# Side-chain replacements in an antibody Fv against EthD

Target, the ethyl tert-butyl ether degradation protein EthD from Alicyclobacillus: MVKMVALFQRPENLPEFLAHYEEVHLPLVRQMPGLRKLELHRMYDARGGEANPFLMAEMYFDSRESLLESMKSPEGRAGGKDLQGFASGLVQIMLADVETEEF

Starting Fv: VH: EVQLVQSGAEVKKPGASVKVSCKASGYTSTNPPMHWVRQAPGQGLEWIGGILRDYGLPFYRRKFQGRVTMTADTSTSTVYMELSSLRSEDTAVYYCARGDVETPTAFAYWGQGTLVTVSS VL: DVQVTQSPSSLSASVGDRVTITCRSSQSVYKIFGKPALSWYLHKPGKAPQLLIYEADTRLSGVPDRFSGSGSGTDFTLTISSLQPEDFATYYCQQKRKIKWTFGQGTKVEIK

Structure prediction before any mutation:
Amino acid sequence: MVKMVALFQRPENLPEFLAHYEEVHLPLVRQMPGLRKLELHRMYDARGGEANPFLMAEMYFDSRESLLESMKSPEGRAGGKDLQGFASGLVQIMLADVETEEF
Amino acid sequence: EVQLVQSGAEVKKPGASVKVSCKASGYTSTNPPMHWVRQAPGQGLEWIGGILRDYGLPFYRRKFQGRVTMTADTSTSTVYMELSSLRSEDTAVYYCARGDVETPTAFAYWGQGTLVTVSS
Amino acid sequence: DVQVTQSPSSLSASVGDRVTITCRSSQSVYKIFGKPALSWYLHKPGKAPQLLIYEADTRLSGVPDRFSGSGSGTDFTLTISSLQPEDFATYYCQQKRKIKWTFGQGTKVEIK
């Protein structure tokens, strides 16, 4: 199991950013081939105040190969291009291998 | 102010296809998806699907998957919905609709509607 | 899939009456950053639907203040505090979940 992690810095116009994210960006992500799980996190400071980064998305895939193939899809390519528009200078993308421990 | 203007009424026979257009005009700071909603006589509103206009990527309600095709022409600010293999129960008024930055999950702007009649 | 049910299916009321319409979802309504993705529309024959309320309780600019929305979780309410002649219509609730939008079956409000 691997995941892509997107960390977003707080934008100047938060309502416009969130509207685009929900109505344009997430539909692209939700249709990415091989996507197994999507986790969306609105983050806040440990004391309850505002956080920056303020938003984190985690997108889970079965393997690194599946993730890379999904990024080449029309939806994945459009998602990457869309980030360069609405989130230019605000997003950091990382890949992670996932190890899970249940208690 | 956003305005959505749809193509005129259509009469079709069972098994045919229909293509309805929706032209957007007016200034907007966002480009949310264009959605399609229908209402058959005596029935409620039914969501069909939508299209991410800047990417030409549609998303459909499962019920319509395989019969509906949505496309966008960004040069004319026009979206199209084509419904194939028409049946009498596809007789309805078809609307295009979209949100705004303050209403991201709701449809603030609607076209005037296009009556599609499917009869033998 | 999510079922969305309105109550009542129809009602008759007089001008000046308080009208209450309920919308119930089979699952908790999706929240977009803490706001329920639940909307209310007015629809008259021969006209396009008109958005009244979005995010459960927020009136669209230009909608009269006699319209109000409330609720959370699975249960939501549209209230018309003093029914006017122009309020004769069918009312729909709508929810969004992921990339799906679902309308309730509608509530027809007839003025006596």
């Amino acid at each position: 199991m691997v995941k892509m992690v997107a960390l977003f810095q707080r934008p100047e116009n938060l309502p416009e950013f969130l509207a685009h994210y929900e109505e344009v960006h997430l539909p692209l992500v939700r249709q990415m081939p091989g996507l197994r799980k999507l986790e969306l996190h609105r983050m806040y400071d440990a004391r309850g105040g505002e956080a920056n980064p303020f938003l984190m998305a985690e997108m889970y895939f079965d393997s690194r190969e599946s993730l890379l193939e999904s990024m080449k899809s029309p939806e994945g390519r459009a998602g990457g291009k869309d980030l360069q528009g609405f989130a230019s200078g605000l997003v950091q993308i990382m890949l992670a291998d996932v190890e899970t421990e249940e208690f | 102010e956003v305005q959505l203007v749809q193509s005129g009424a259509e009469v079709k026979k069972p098994g045919a296809s229909v293509k309805v257009s929706c032209k957007a005009s007016g200034y907007t700071s966002t480009n949310p998806p264009m959605h399609w909603v229908r209402q058959a006589p005596g029935q409620g509103l039914e969501w069909i699907g939508g299209i991410l206009r800047d990417y030409g990527l549609p998303f459909y309600r499962r019920k319509f998957q395989g019969r509906v095709t949505m496309t966008a022409d960004t040069s004319t600010s026009t979206v199209y919905m084509e419904l194939s293999s028409l049946r009498s129960e596809d007789t309805a008024v078809y609307y295009c609709a979209r949100g705004d930055v303050e209403t991201p999950t709701a449809f603030a702007y609607w076209g005037q509607g296009t009556l599609v009649t499917v009869s033998s | 899939d999510v079922q969305v049910t309105q109550s009542p299916s129809s009602l008759s009321a007089s001008v000046g009456d308080r009208v209450t319409i309920t919308c119930r979802s089979s699952q908790s309504v999706y929240k977009i950053f803490g706001k329920p993705a639940l909307s209310w529309y007015l629809h008259k024959p021969g006209k396009a639907p008109q958005l009244l309320i979005y995010e459960a309780d927020t009136r669209l600019s230009g909608v009269p203040d006699r319209f109000s929305g409330s609720g959370s979780g699975t249960d939501f309410t549209l209230t018309i505090s003093s029914l006017q002649p122009e309020d004769f219509a069918t009312y729909y609730c709508q929810q969004k979940r992921k990339i799906k939008w679902t309308f309730g079956q509608g509530t027809k409000v007839e003025i006596k």

The site centres on a helical stretch of EthD, where acidic Glu16, Glu22 and Glu23 lie beside nonpolar Val24, Pro27 and Leu28. It extends to helical Ala78 and Asp82, and to strand residues including Arg42 and Leu55.

Binder residues carry H: (heavy chain) or L: (light chain), target residues have no prefix, and numbering is sequential along each chain. Each step alters the reference, the best design so far. All structures and binding effects here are computed, not observed.

## Step 1: L:Trp101Arg

Does the Fv bind EthD better with L:Trp101Arg?

Result: Yes, it is predicted to bind better. The tryptophan in CDR-L3 has no stable target contact, whereas arginine forms a salt bridge with Glu23. Pairing its guanidinium group with that carboxylate plausibly explains the gain, although packing elsewhere also changes. This variant becomes the reference.

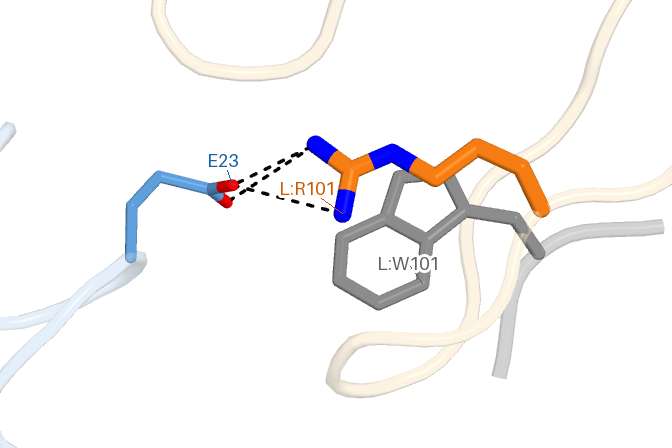
L:Trp101Arg beside Glu23, with the old side chain gray, the new one orange and the target blue. In every panel, a dashed line is a polar contact in that particular model; the text follows the consensus of the predictions, so the two can differ.

## Step 2: L:Arg101Thr

Is L:Arg101Thr favourable or unfavourable for binding?

Result: Unfavourable, by prediction. Short, neutral threonine loses the bridge to Glu23, and the one between L:Lys96 and Glu22 also disappears. Leaving these acids without their partners probably contributes, and arginine stays.

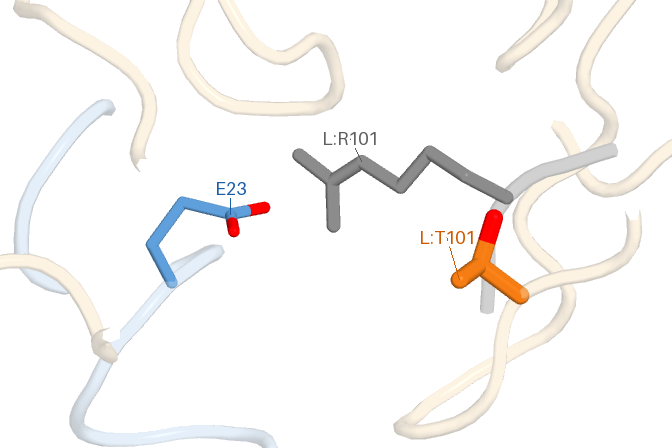
L:Arg101Thr with target Glu23.

## Step 3: H:Pro33Arg

Compared with the reference, has binding improved in the H:Pro33Arg version?

Result: No, predicted binding has declined sharply. This CDR-H1 proline rests against Glu23. Arginine might seem a natural partner for an acid, but the variant cannot be placed reliably on the target, so its contacts offer no explanation. The position may need proline's compact, rigid ring.

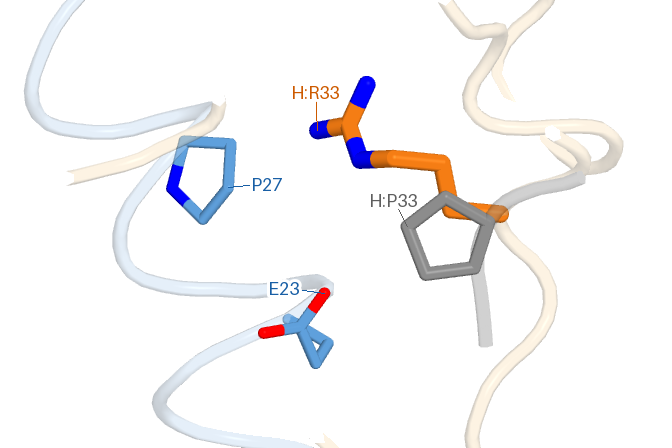
H:Pro33Arg with target Glu23 and Pro27.

## Step 4: L:Arg101Lys

Does the L:Arg101Lys variant represent an improvement in binding?

Result: No, a large computed regression. Lysine keeps the salt bridge with Glu23, so positive charge alone seems insufficient. Arginine's longer reach and broader hydrogen-bonding group may matter. L:Lys96 also comes near the similarly charged Arg30, and H:Val101 leaves Pro15, but the contacts do not fully account for so large a drop.

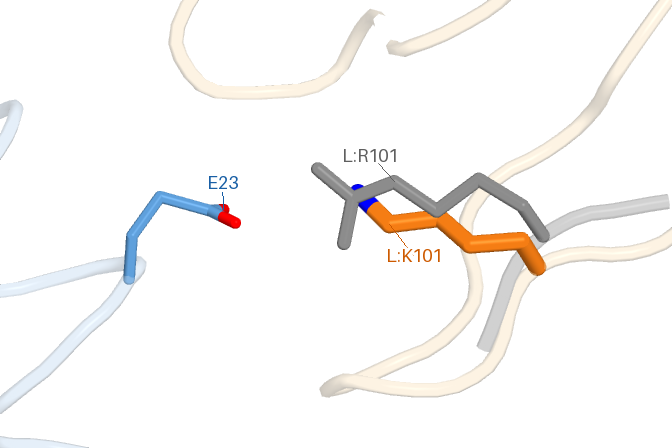
L:Arg101Lys with target Glu23.

## Step 5: H:Val101Ser

Does the Fv bind better with H:Val101Ser?

Result: No, it is expected to bind far worse. Valine in CDR-H3 lies against Pro15, while serine only grazes Ala19. A small polar group probably cannot replace the nonpolar surface that valine offers the proline ring.

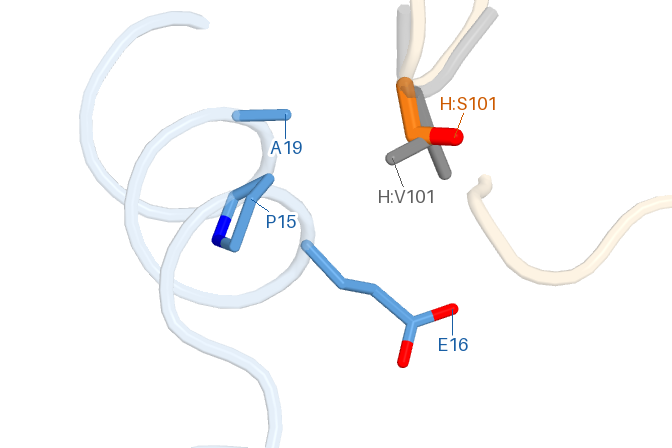
H:Val101Ser with target Pro15, Glu16 and Ala19.

## Step 6: H:Ser29Asn

Is the effect of H:Ser29Asn on binding favourable or unfavourable?

Result: Unfavourable in the model. Serine in CDR-H1 hydrogen-bonds to Glu16. Asparagine hardly meets that residue, and neighbouring H:Thr30 loses its contact with it too. Although an amide can donate hydrogen bonds, the spacing apparently suits the shorter hydroxyl.

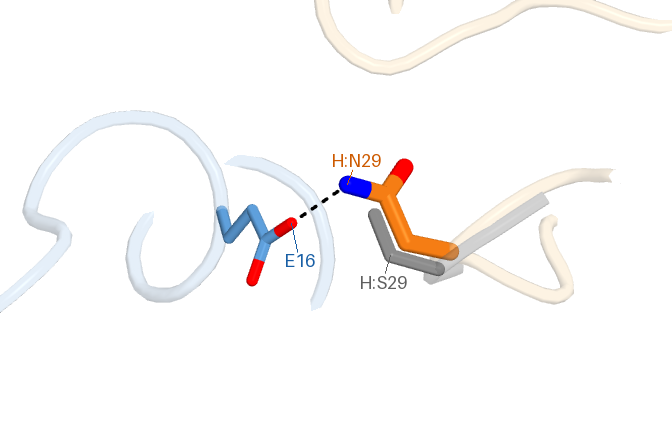
H:Ser29Asn with target Glu16.

## Step 7: L:Phe33Leu

Relative to the reference, does the L:Phe33Leu version show improved binding?

Result: No, modelled binding has declined greatly. Phenylalanine in CDR-L1 sits against Leu18, Arg42 and Leu55. With leucine, the Fv adopts a different pose, and the new side chain meets Leu28 instead. The broad aromatic ring may anchor the original orientation in a way a smaller hydrophobic group cannot.

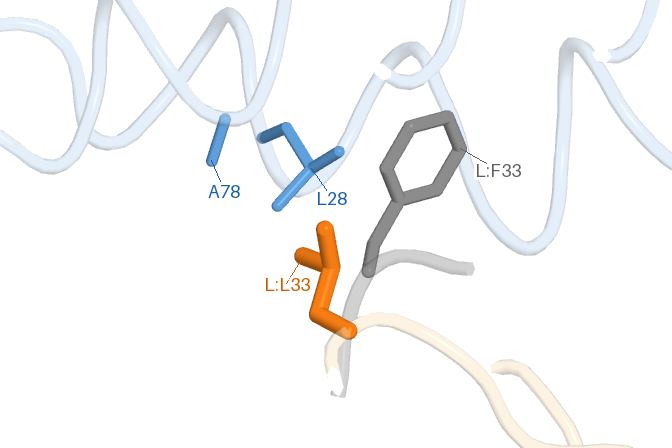
L:Phe33Leu with target Leu28 and Ala78, the old binder laid onto the new pose.

## Step 8: L:Arg101Asn

Is the L:Arg101Asn variant an improvement in binding?

Result: No, a large predicted regression. Asparagine makes no lasting target contact, so the Glu23 bridge is gone, and several heavy-chain contacts rearrange. Together with threonine and lysine, this suggests that the position needs both arginine's charge and its shape.

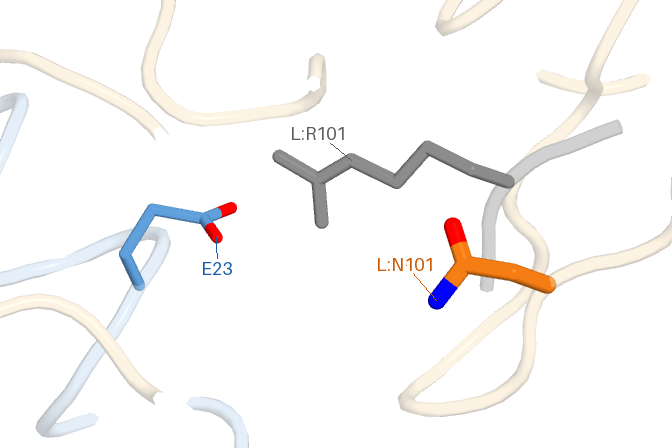
L:Arg101Asn with target Glu23.

## Step 9: H:Pro33Leu

Does H:Pro33Leu make the Fv bind better?

Result: No, computed binding is worse. Where proline fits against Glu23, leucine only brushes Glu23 and Pro27. The pose shifts, parting H:Thr30 from Glu16 and H:Tyr55 from Val24. Proline may be holding the loop in a shape that serves these other contacts.

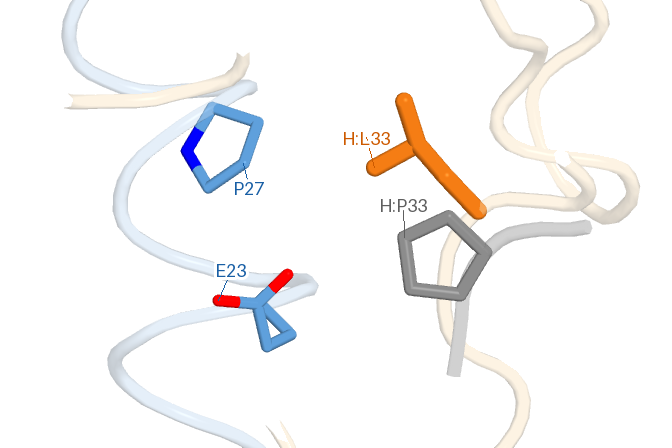
H:Pro33Leu with target Glu23 and Pro27.

## Step 10: L:Ile32Leu

Is L:Ile32Leu a favourable or an unfavourable replacement?

Result: Favourable for predicted binding. Isoleucine in CDR-L1 contacts Leu40, whereas leucine lies against Glu22. Elsewhere, H:Leu52 gains Pro27 and H:Phe59 gains Pro27 and Gln31, while L:Phe33 loses Leu18 and L:Ile99 loses Pro27. The two isomers differ only in branching, so the benefit probably comes from shape and how the interface settles around it. The new reference carries this replacement along with L:Arg101.

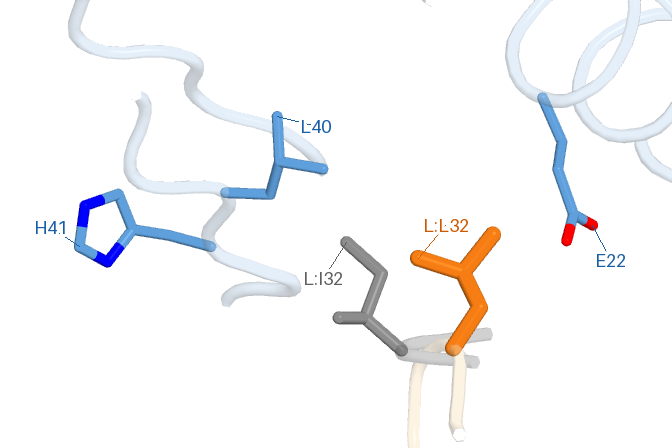
L:Ile32Leu with target Glu22, Leu40 and His41.

## Step 11: L:Lys98Tyr

Against the new reference, has binding improved with L:Lys98Tyr?

Result: No, expected binding has declined. Both side chains at this CDR-L3 position rest on Arg30, so removing a positive charge beside it brings no evident reward. L:Leu32 moves from Glu22 to Leu40 and H:Val101 leaves Glu16, but other contacts form, and the cause remains unclear.

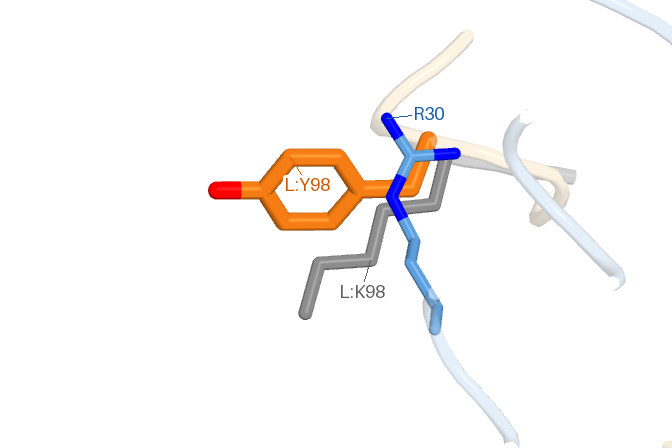
L:Lys98Tyr with target Arg30.

## Step 12: H:Pro104Ile

Does the H:Pro104Ile variant represent an improvement in binding?

Result: No, a modelled regression. Proline and isoleucine both contact Ala19 from CDR-H3, and the light chain even gains contacts, so these do not explain the decline. One possibility is that the loop benefits from proline's restricted backbone.

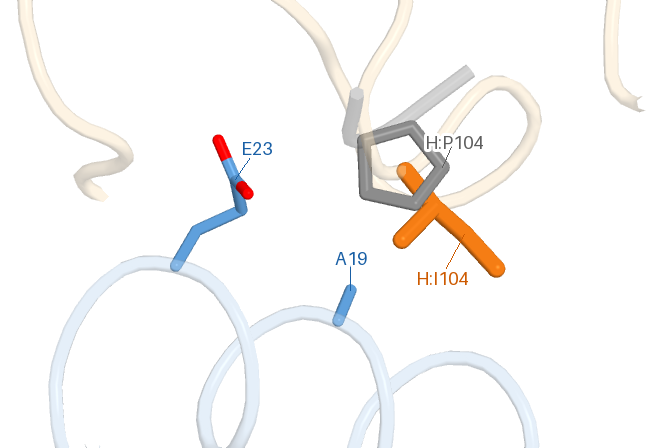
H:Pro104Ile with target Ala19 and Glu23.

## Step 13: H:Pro33Asp

Does the Fv bind better with H:Pro33Asp?

Result: No, it is predicted to bind far worse. Aspartate exchanges proline's packing against Glu23 for a negative charge close to that acid. Repulsion probably adds to the cost of losing the ring, since basic and nonpolar replacements also fall short here.

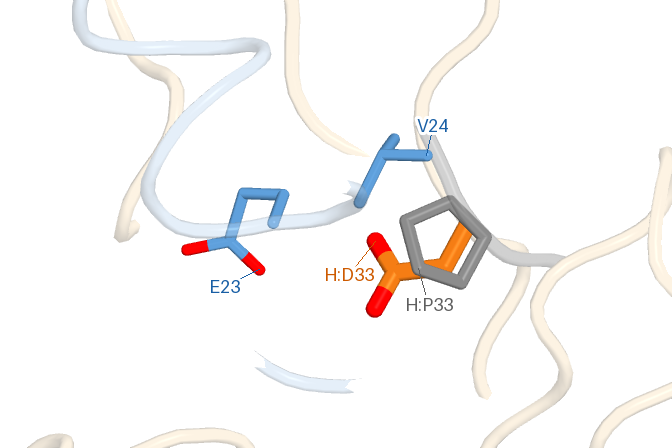
H:Pro33Asp with target Glu23 and Val24.

## Step 14: H:Tyr55Leu

Is H:Tyr55Leu favourable or unfavourable for binding?

Result: Strongly unfavourable, as computed. Tyrosine in CDR-H2 spans Val24, Leu28, Ala78 and Asp82, and hydrogen-bonds to Asp82. Leucine retains only Leu28. This largely nonpolar patch with an acidic edge seems to suit a long aromatic side chain tipped with a hydroxyl.

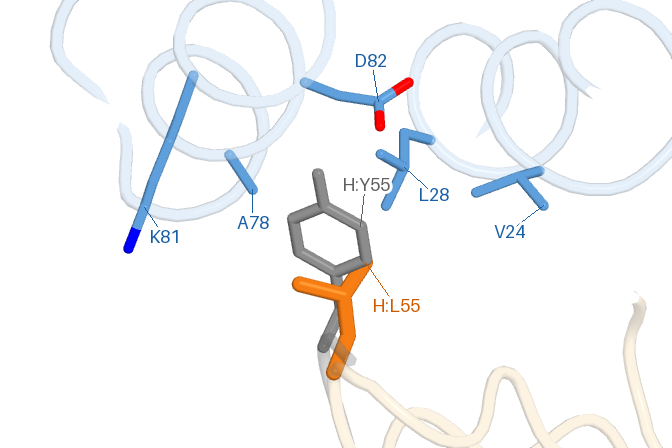
H:Tyr55Leu with target Val24, Leu28, Ala78, Lys81 and Asp82.

## Step 15: H:Pro32Leu

Compared with the reference, has binding improved in the H:Pro32Leu version?

Result: Yes, predicted binding has improved. This CDR-H1 proline only skims Val24 in the reference, whereas leucine settles against Ala19. The longer nonpolar side chain probably reaches helix surface that proline leaves underused. The replacement is kept.

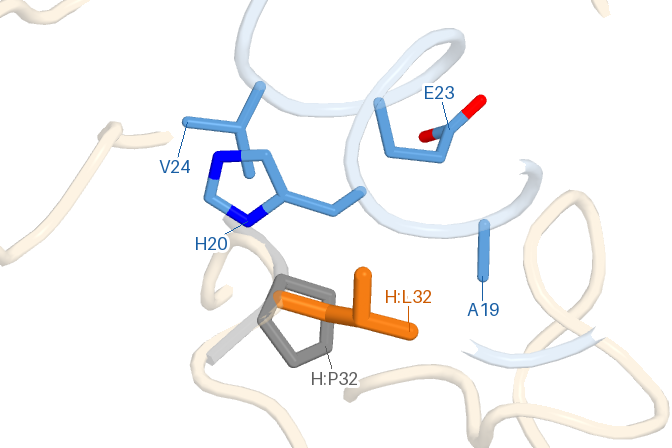
H:Pro32Leu with target Ala19, His20, Glu23 and Val24.

## The design with L:Trp101Arg, L:Ile32Leu and H:Pro32Leu

The best design of the series combines these three replacements and is predicted to bind far better than the starting Fv, with a confidently modelled interface.

Its sequence: VH: EVQLVQSGAEVKKPGASVKVSCKASGYTSTNLPMHWVRQAPGQGLEWIGGILRDYGLPFYRRKFQGRVTMTADTSTSTVYMELSSLRSEDTAVYYCARGDVETPTAFAYWGQGTLVTVSS VL: DVQVTQSPSSLSASVGDRVTITCRSSQSVYKLFGKPALSWYLHKPGKAPQLLIYEADTRLSGVPDRFSGSGSGTDFTLTISSLQPEDFATYYCQQKRKIKRTFGQGTKVEIK

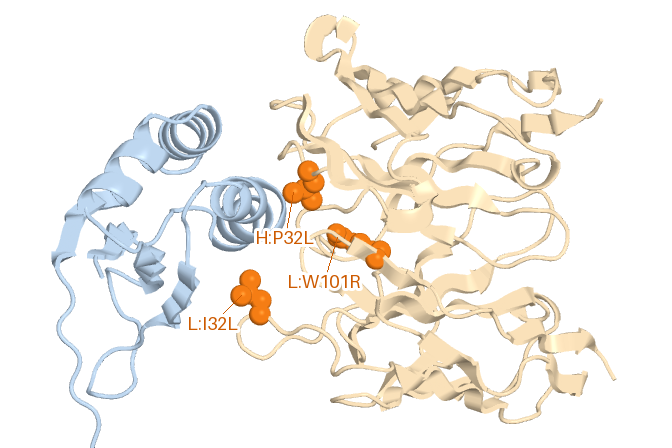
The whole final complex, with EthD pale blue, the Fv pale orange and side chains that differ from the start as orange spheres.

## What EthD wants from a binder

The predictions favour well-fitted partners for the acidic helix: arginine at L:101 for Glu23 and a small hydroxyl at H:29 for Glu16. L:Lys96 also bridges to Glu22 and Glu23 in the final model, though no step tests it.

They also favour aromatic residues on either side, with H:Tyr55 reaching from Val24 and Leu28 to Asp82, and L:Phe33 covering strand residues Leu40, His41, Arg42 and Leu55. Nonpolar side chains complete the fit: leucine at H:32 and L:32, valine at H:101, and proline at H:33 and H:104.

The predictions argue against placing an acid beside Glu23, trading either aromatic for leucine, or putting serine at H:101 or tyrosine at L:98. Similar residues should not be assumed interchangeable, as lysine at L:101 and leucine at L:32 show in opposite directions. Each proline also needs its own judgement: the loosely engaged one at H:32 is worth replacing in these models, while its neighbour at H:33 outperforms every alternative tried.